Designing a minibinder against an anti-sigma factor antagonist

The target was an anti-sigma factor antagonist from Ilumatobacter.

Target sequence: MDHQSDPSVDDLSVEADGNRLLVRGEIDAHTAPRLGQALEAIDGDVVLDLSETDFVDSSGLRVLVQHHQAFAARNSSMVIADPSSPVERVFELSSLDDFFDIRHS

Starting binder sequence: LKERREEIKKLKEKIYEVAGEVREYEQYRKVVDFLKKKAERLEKRAERELEKAKSYEEIRRILRKLYDRFQKILDFLDMLRDYIRSQ

Structure prediction before any mutation:
């Protein structure tokens, strides 16, 4: 073991532009908390752009489901914009293909 | 075919059991209600397809599809339940 890799959040980038969040990379057990924190910082509606999101695992789905409820509970919406093909497949395989408010451009 | 129908019935019962536990947590209420409604719609669609089915092989495919879709619903609910219990 000559080198150790850091299992950090290096595989996730969240760029905010007002209430639009652009997510690049993978949403998994290690990175999902950072996405959650970014969502918590949004007042009002959010547009969550997943067009450059490469992957979402079960931890990522849980965070998305949780925040979908949280935005709705405060009379706001979490809109998922342009989910990438891998992300749409994860939604479908998890029976969530019509659960989120999805917008395609 | 009787065995597959019984397996599907037990899977639906398990879905409702796990859904009931997860629904007690407010942050998951909407997704649980959505998944329960989805299970009901999938079952109704399968029933309509079975009424029109004309071969044993077609019936088998319809039941396998319903079983697989129910299993996916249960897997997601189980993941939520396991997470909740680990907290």
């Amino acid at each position: 073991m000559d080198h150790q890799s850091d299992p950090s959040v290096d595989d996730l980038s969240v760029e905010a532009d007002g209430n639009r969040l652009l997510v690049r990379g993978e949403i998994d057990a290690h990175t999902a908390p950072r996405l959650g924190q970014a969502l918590e910082a949004i007042d009002g509606d959010v547009v969550l752009d997943l067009s450059e999101t490469d992957f979402v695992d079960s931890s990522g789905l849980r965070v998305l489901v949780q925040h979908h409820q949280a935005f709705a509970a405060r009379n706001s919406s979490m809109v998922i914009a342009d989910p990438s093909s891998p992300v749409e497949r994860v939604f479908e395989l998890s029976s969530l293909d019509d659960f989120f408010d999805i917008r395609h451009s | 075919l009787k065995e597959r129908r019984e397996e599907i019935k037990k899977l639906k019962e398990k879905i409702y059991e796990v859904a009931g536990e997860v629904r007690e947590y407010e942050q998951y209420r909407k997704v649980v209600d959505f998944l329960k409604k989805k299970a009901e719609r999938l079952e109704k669609r399968a029933e309509r397809e079975l009424e029109k089915a004309k071969s044993y092989e077609e019936i088998r495919r319809i039941l396998r599809k319903l079983y697989d879709r129910f299993q996916k619903i249960l897997d997601f609910l189980d993941m939520l339940r396991d997470y909740i219990r680990s907290q």

All structures and effects on binding described here were computed by a prediction model, and none was measured in a laboratory.

The first mutant, with Y28F and F34H in the binder's second helix, ranked better than the starting design. Tyr28 had rested against the target's Arg62, and Phe28, lacking the hydroxyl, also reached Val65 and Gln66. His34 kept the old phenylalanine's contacts with target Asp98 and Phe99 and added hydrogen bonds to Asp98 and the Ser95 backbone. A ring with polar nitrogens plausibly suited this partly polar loop, although either substitution could have supplied the gain. Both were carried forward in the running best.

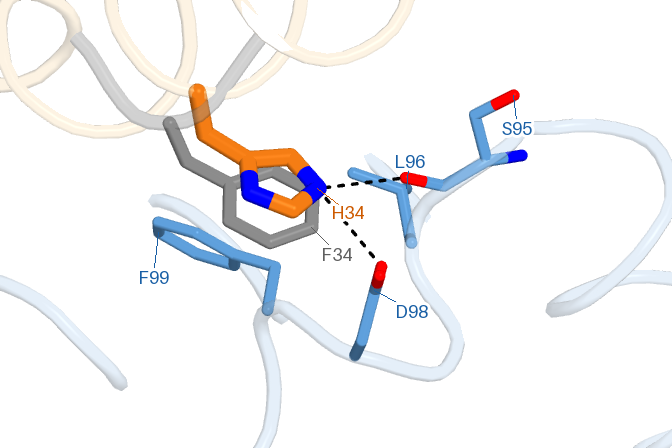
F34H beside target Ser95, Leu96, Asp98 and Phe99, with the old side chain in gray, the new one in orange and target residues in blue. Throughout, dashed lines are the polar contacts of just the one model drawn; a bond that most other predictions lack is treated as absent in the text.

Adding Q27E and R69S was computed to be unfavorable. Glu27 still hydrogen-bonded to target Gln66, as the glutamine had. In the binder's third helix, however, Arg69 had donated a hydrogen bond to target Ser95, which the short serine hardly reached. The binder's His34 also lost its bond to the backbone of that residue. A looser hold on the loop may have contributed, and neither substitution was kept.

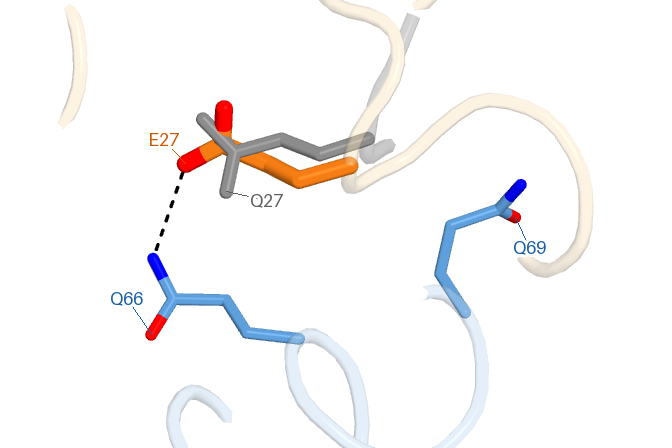
Q27E with target Gln66 and Gln69.

With R69E and F76L, both in the third helix, the binder was predicted to bind far more weakly than the running best. Phe76 had lain against the target's Leu61, Arg62 and Leu96, whereas leucine met only Leu96. Glu69 gave up the hydrogen bond to target Ser95 and reversed the charge near an acidic stretch of the target. Reduced nonpolar contact and charge repulsion were both possible causes, and the pair was dropped.

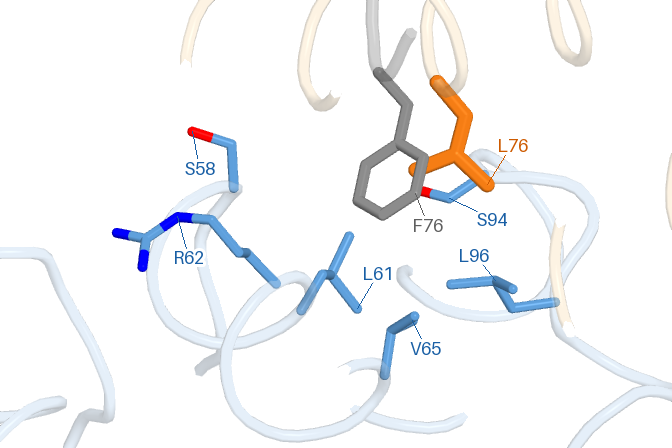
F76L among target Leu61, Arg62, Val65 and Leu96.

The mutant carrying F76Y and L80M ranked far worse and was discarded. The model could not place it reliably on the target, so there were no new contacts to interpret. In the running best, Leu80 touched target Arg62 and Phe76 sat against two target leucines. A tyrosine hydroxyl might have been costly to bury there, but this remained an inference from the earlier structure.

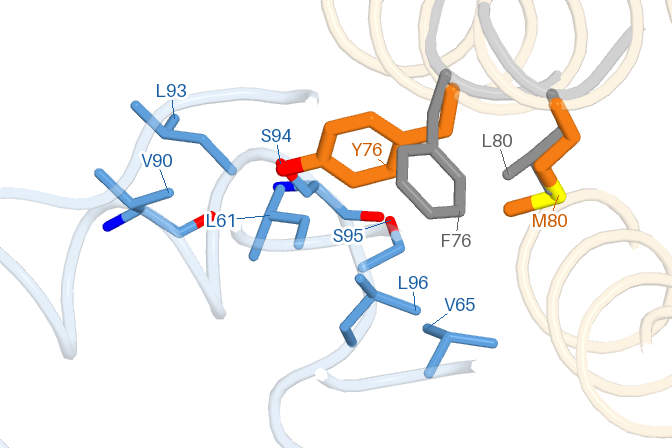
F76Y and L80M laid onto the earlier design's pose, with target Leu61, Val65, Val90 and Leu96.

Together, K72W and F76R were computed to be highly unfavorable. Again no dependable binding arrangement emerged, and the running best stood. Lys72 had only grazed target Leu93, so it had little contact to lose, though tryptophan added considerable bulk. Arginine at position 76 would have brought a charge between target Leu61 and Leu96, close to the positive Arg62, which seemed a poor chemical match.

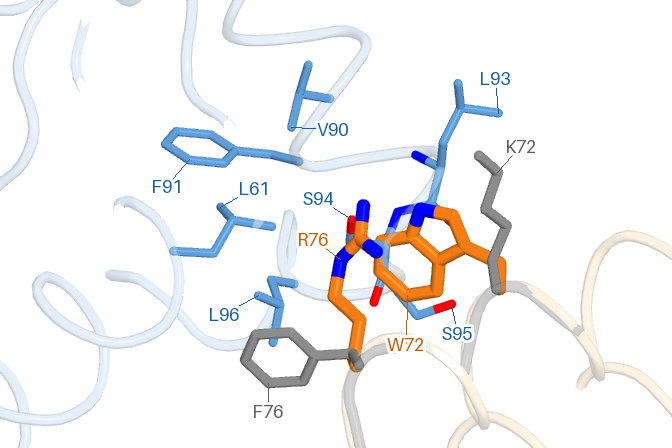
K72W and F76R superimposed on the earlier design's pose, with target Leu61, Phe91, Leu93 and Leu96.

The pairing of Q27M with K72E was predicted to bind much more weakly and was set aside. Met27 lay against target Gln66 but could not replace the glutamine's hydrogen bond. Glu72, like the lysine before it, scarcely met target Leu93, while the binder's Lys38 gained a salt bridge to target Asp97. These modest contact changes did not explain so large a decline.

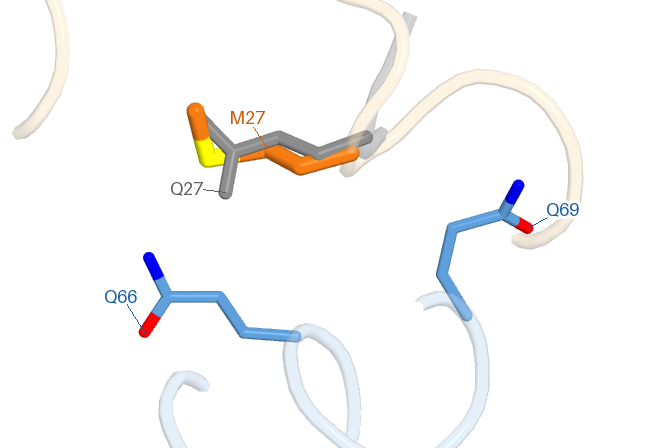
Q27M next to target Gln66 and Gln69.

A mutant with E57R and R69S ranked about the same as the running best and was not adopted. Binder position 57, in the third helix, had no lasting contact with the target as either residue. Ser69 again forfeited the hydrogen bond to target Ser95. That bond therefore appeared dispensable here, a reason for caution in blaming R69S alone for the earlier decline with Q27E.

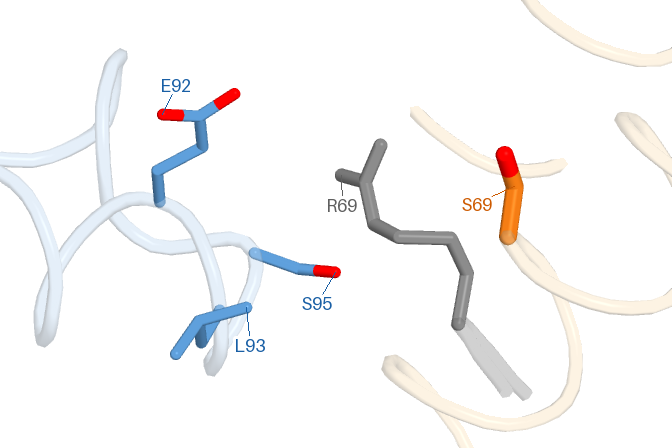
R69S near target Glu92, Leu93 and Ser95.

Introducing I73H and M79S into the third helix was computed to be favorable. Ile73 had barely reached target Ser95, whereas His73 settled against Ser94 and Ser95 and hydrogen-bonded to the latter. Ser79 gave up methionine's contact with target Arg62 but stayed against Ser58 and bonded to its backbone. The binder's Arg69 and Lys72 also engaged target Leu93 more closely. Both substitutions put hydrogen-bonding groups opposite target serines, a plausible source of the gain, and both entered the running best.

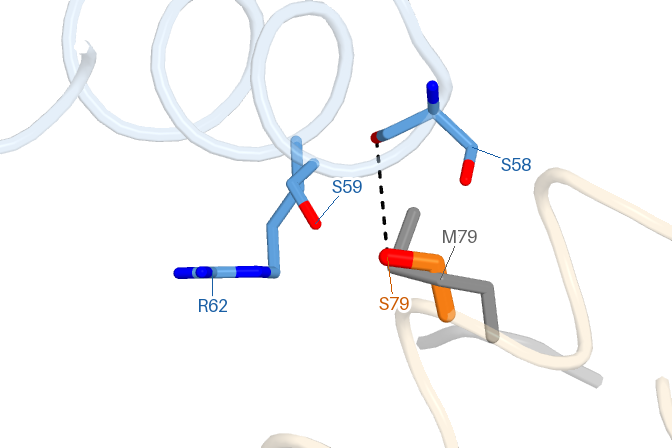
M79S with target Ser58, Ser59 and Arg62.

Next came F28L with H73Q, which ranked far worse than this new running best. Phe28 had leaned on target Gln66, while the smaller leucine only brushed Val65 and Gln66. Gln73 preserved the hydrogen bond to target Ser95 but lost the contact with Ser94, and the binder's Arg69 lost its bond to the target's Leu93 backbone. The two rings may have filled space that their replacements could not, and both were retained.

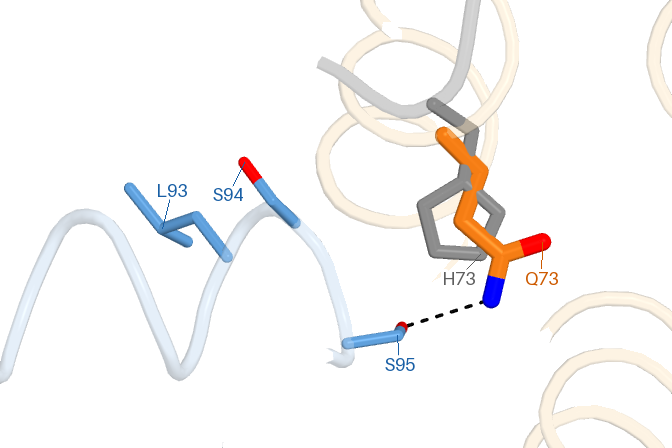
H73Q alongside target Leu93, Ser94 and Ser95.

The combination of L35Y and F76W was computed to be strongly unfavorable and went no further. Leu35, in the second helix, had touched target Ser95, and Phe76 had fitted against target Leu61, Arg62, Val65 and Leu96. Both replacements were larger, so crowding was a reasonable guess, but the model gave no trustworthy complex in which to check it.

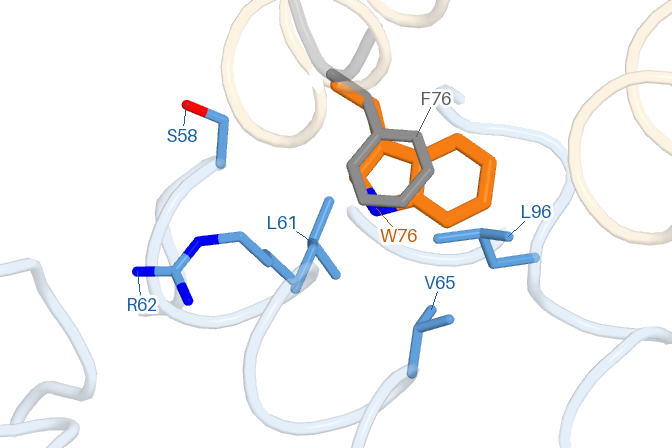
F76W laid onto the earlier design's pose, among target Leu61, Arg62, Val65 and Leu96.

With R69K and K72V, the binder was predicted to bind about as tightly as before. Arg69 had hydrogen-bonded to target Ser95 and the backbones of Glu92 and Leu93, and lysine kept only the Glu92 bond. Val72 maintained the contact with target Leu93 and added Ser94. A loss and a gain may have cancelled, or both may have mattered little. The running best was unchanged.

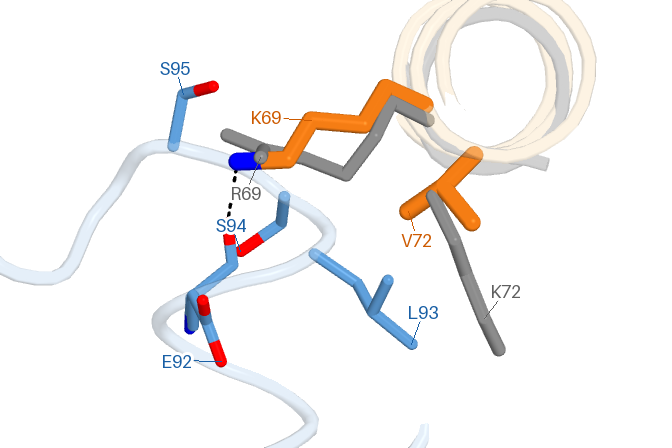
R69K and K72V with target Glu92, Leu93, Ser94 and Ser95.

When K72V was paired with S79E, the mutant was predicted to bind more tightly. Val72 again touched target Leu93 and Ser94. Glu79 lost serine's bond to the target's Ser58 backbone, but it lay along Ser58, Ser59 and Arg62, hydrogen-bonded to Ser59 and formed a salt bridge with Arg62. Glutamate's reach and negative charge offered an attractive explanation, although S79E was never tested alone. Both substitutions joined the running best.

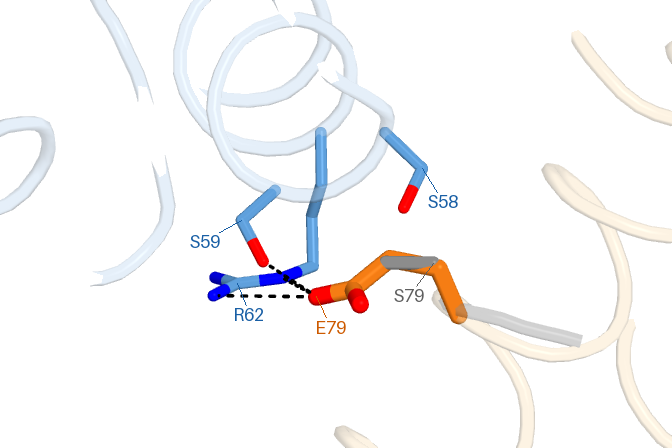
S79E facing target Ser58, Ser59 and Arg62.

The mutant bearing V31A and F76V ranked about level with that design and was not kept. In the second helix, Ala31 held on to target Phe99 but lost Val65. Val76 touched target Leu61 without reaching Arg62 or Leu96. Elsewhere, the binder's Leu35 gained contact with target Leu96, so a small readjustment may have compensated. An aromatic ring at position 76 was evidently not essential in this setting.

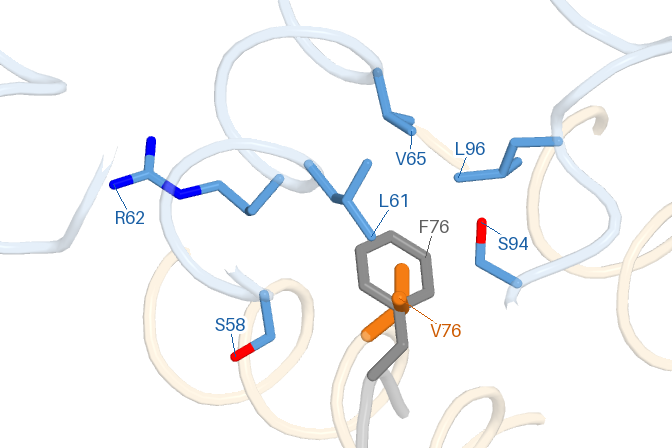
F76V amid target Leu61, Arg62, Val65 and Leu96.

The substitutions Q27E and R69Y were computed to be roughly neutral, leaving the running best in place. Glu27 preserved the hydrogen bond to target Gln66 and added one through its backbone to target Gln69. Tyr69 replaced arginine's spread of hydrogen bonds with a bond to target Glu92, and it rested against Glu92 and Leu93. Both positions seemed to accept another side chain able to reach the target and hydrogen-bond to it.

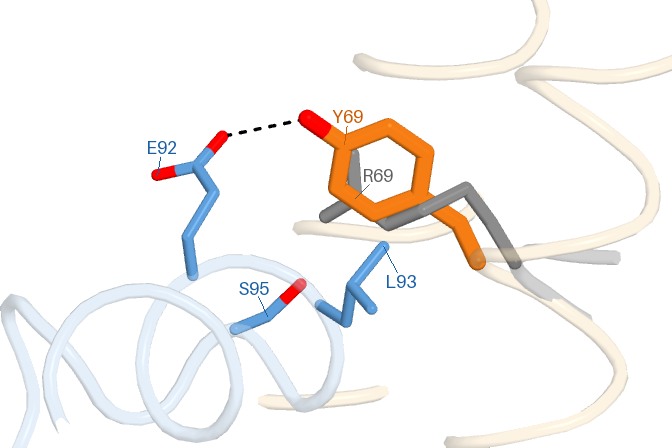
R69Y beside target Glu92, Leu93 and Ser95.

A binder with H34Y and F76Q was predicted to bind far more weakly and was rejected. Tyr34 kept the bond to the target's Ser95 backbone and covered more of the loop, but it lost histidine's hydrogen bond to Asp98. Gln76 made only glancing contact with target Leu61, leaving Arg62 and Leu96 behind. A polar amide probably suited this leucine-lined patch poorly, though the change at position 34 could have shared the responsibility.

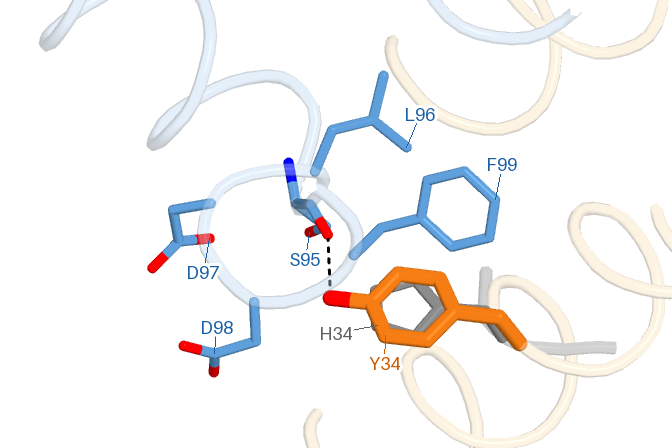
H34Y with the target residues from Ser95 to Phe99.

Combining K30L with F76M left the ranking essentially unchanged, and neither was carried forward. Binder position 30, in the second helix, only skimmed target Gln69 and Phe99 as either lysine or leucine. Met76 retained the contacts with target Leu61 and Arg62 but not Leu96, and the binder's Glu79 gained a hydrogen bond to target Ser58. Flexible, nonpolar methionine appeared to be an adequate stand-in for the ring.

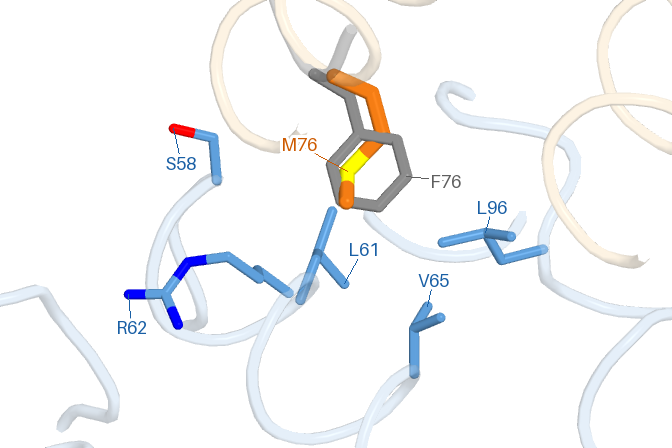
F76M near target Leu61, Arg62, Val65 and Leu96.

The mutant with F76I and E79M ranked far worse than the running best. Ile76 touched target Ser94 in place of Leu61, Arg62 and Leu96. Met79 stayed against target Ser58 and Arg62 but lost the salt bridge and the hydrogen bond to Ser59. The binder's Phe28, Val72 and His73 also lost contacts. Since the similar valine had been tolerated at position 76, losing the glutamate was a plausible cause, but isoleucine's displacement from the patch could also have mattered.

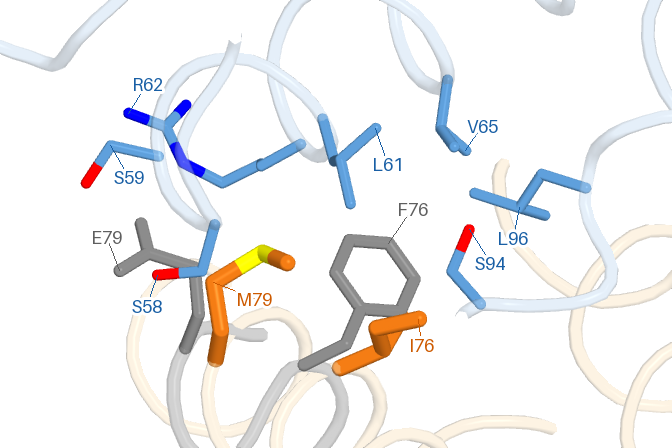
F76I and E79M with target Ser58, Ser59, Leu61, Arg62, Ser94 and Leu96.

The best design overall was therefore the one reached with K72V and S79E. It differed from the start by Y28F, F34H, K72V, I73H and M79E, ranked far better, and had a confidently predicted interface.

Final binder sequence: LKERREEIKKLKEKIYEVAGEVREYEQFRKVVDHLKKKAERLEKRAERELEKAKSYEEIRRILRKLYDRFQVHLDFLDELRDYIRSQ

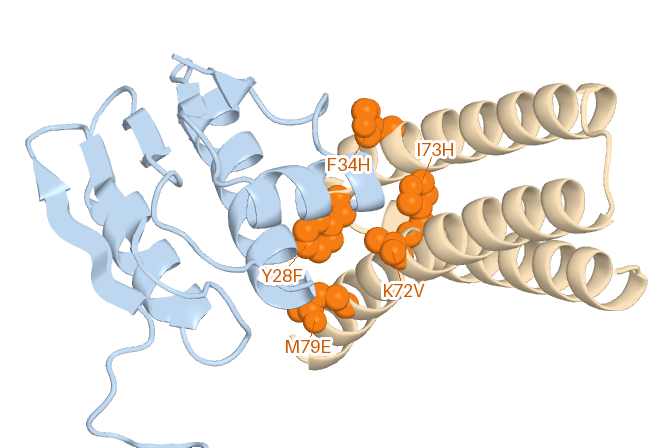
The whole final complex, with the target in pale blue, the binder in pale orange and side chains that differ from the start as orange spheres.

The predictions favored a binder whose second and third helices covered the target's nonpolar residues. Binder Phe76 met Leu61, Arg62 and Leu96, binder Phe28 met Arg62, Val65 and Gln66, and binder Val31 met Val65 and Phe99. Position 76 did best with phenylalanine, methionine or valine. Mutants with a larger ring, a polar amide or a charge there ranked far worse, but so did those with leucine or isoleucine, so nonpolar character was no guarantee. Each carried a second substitution, which made these preferences tentative.

Around that patch, the predictions favored matched polar partners: histidine at binder position 34 for target Asp98 and the Ser95 backbone, histidine at 73 for target Ser94 and Ser95, and glutamate at 79 for target Ser59 and Arg62. The binder's Gln27 and Tyr83 bonded to target Gln66, its Lys38 paired with target Asp98, and its Leu80 and Val72 rested on target Arg62 and Leu93, respectively. Binder position 69 accepted several side chains besides arginine. The changes to avoid, as far as paired substitutions could show, were negative charge at binder positions 69 and 72, extra bulk or polarity at 76, and loss of the rings at 28 and 73 or of the glutamate at 79.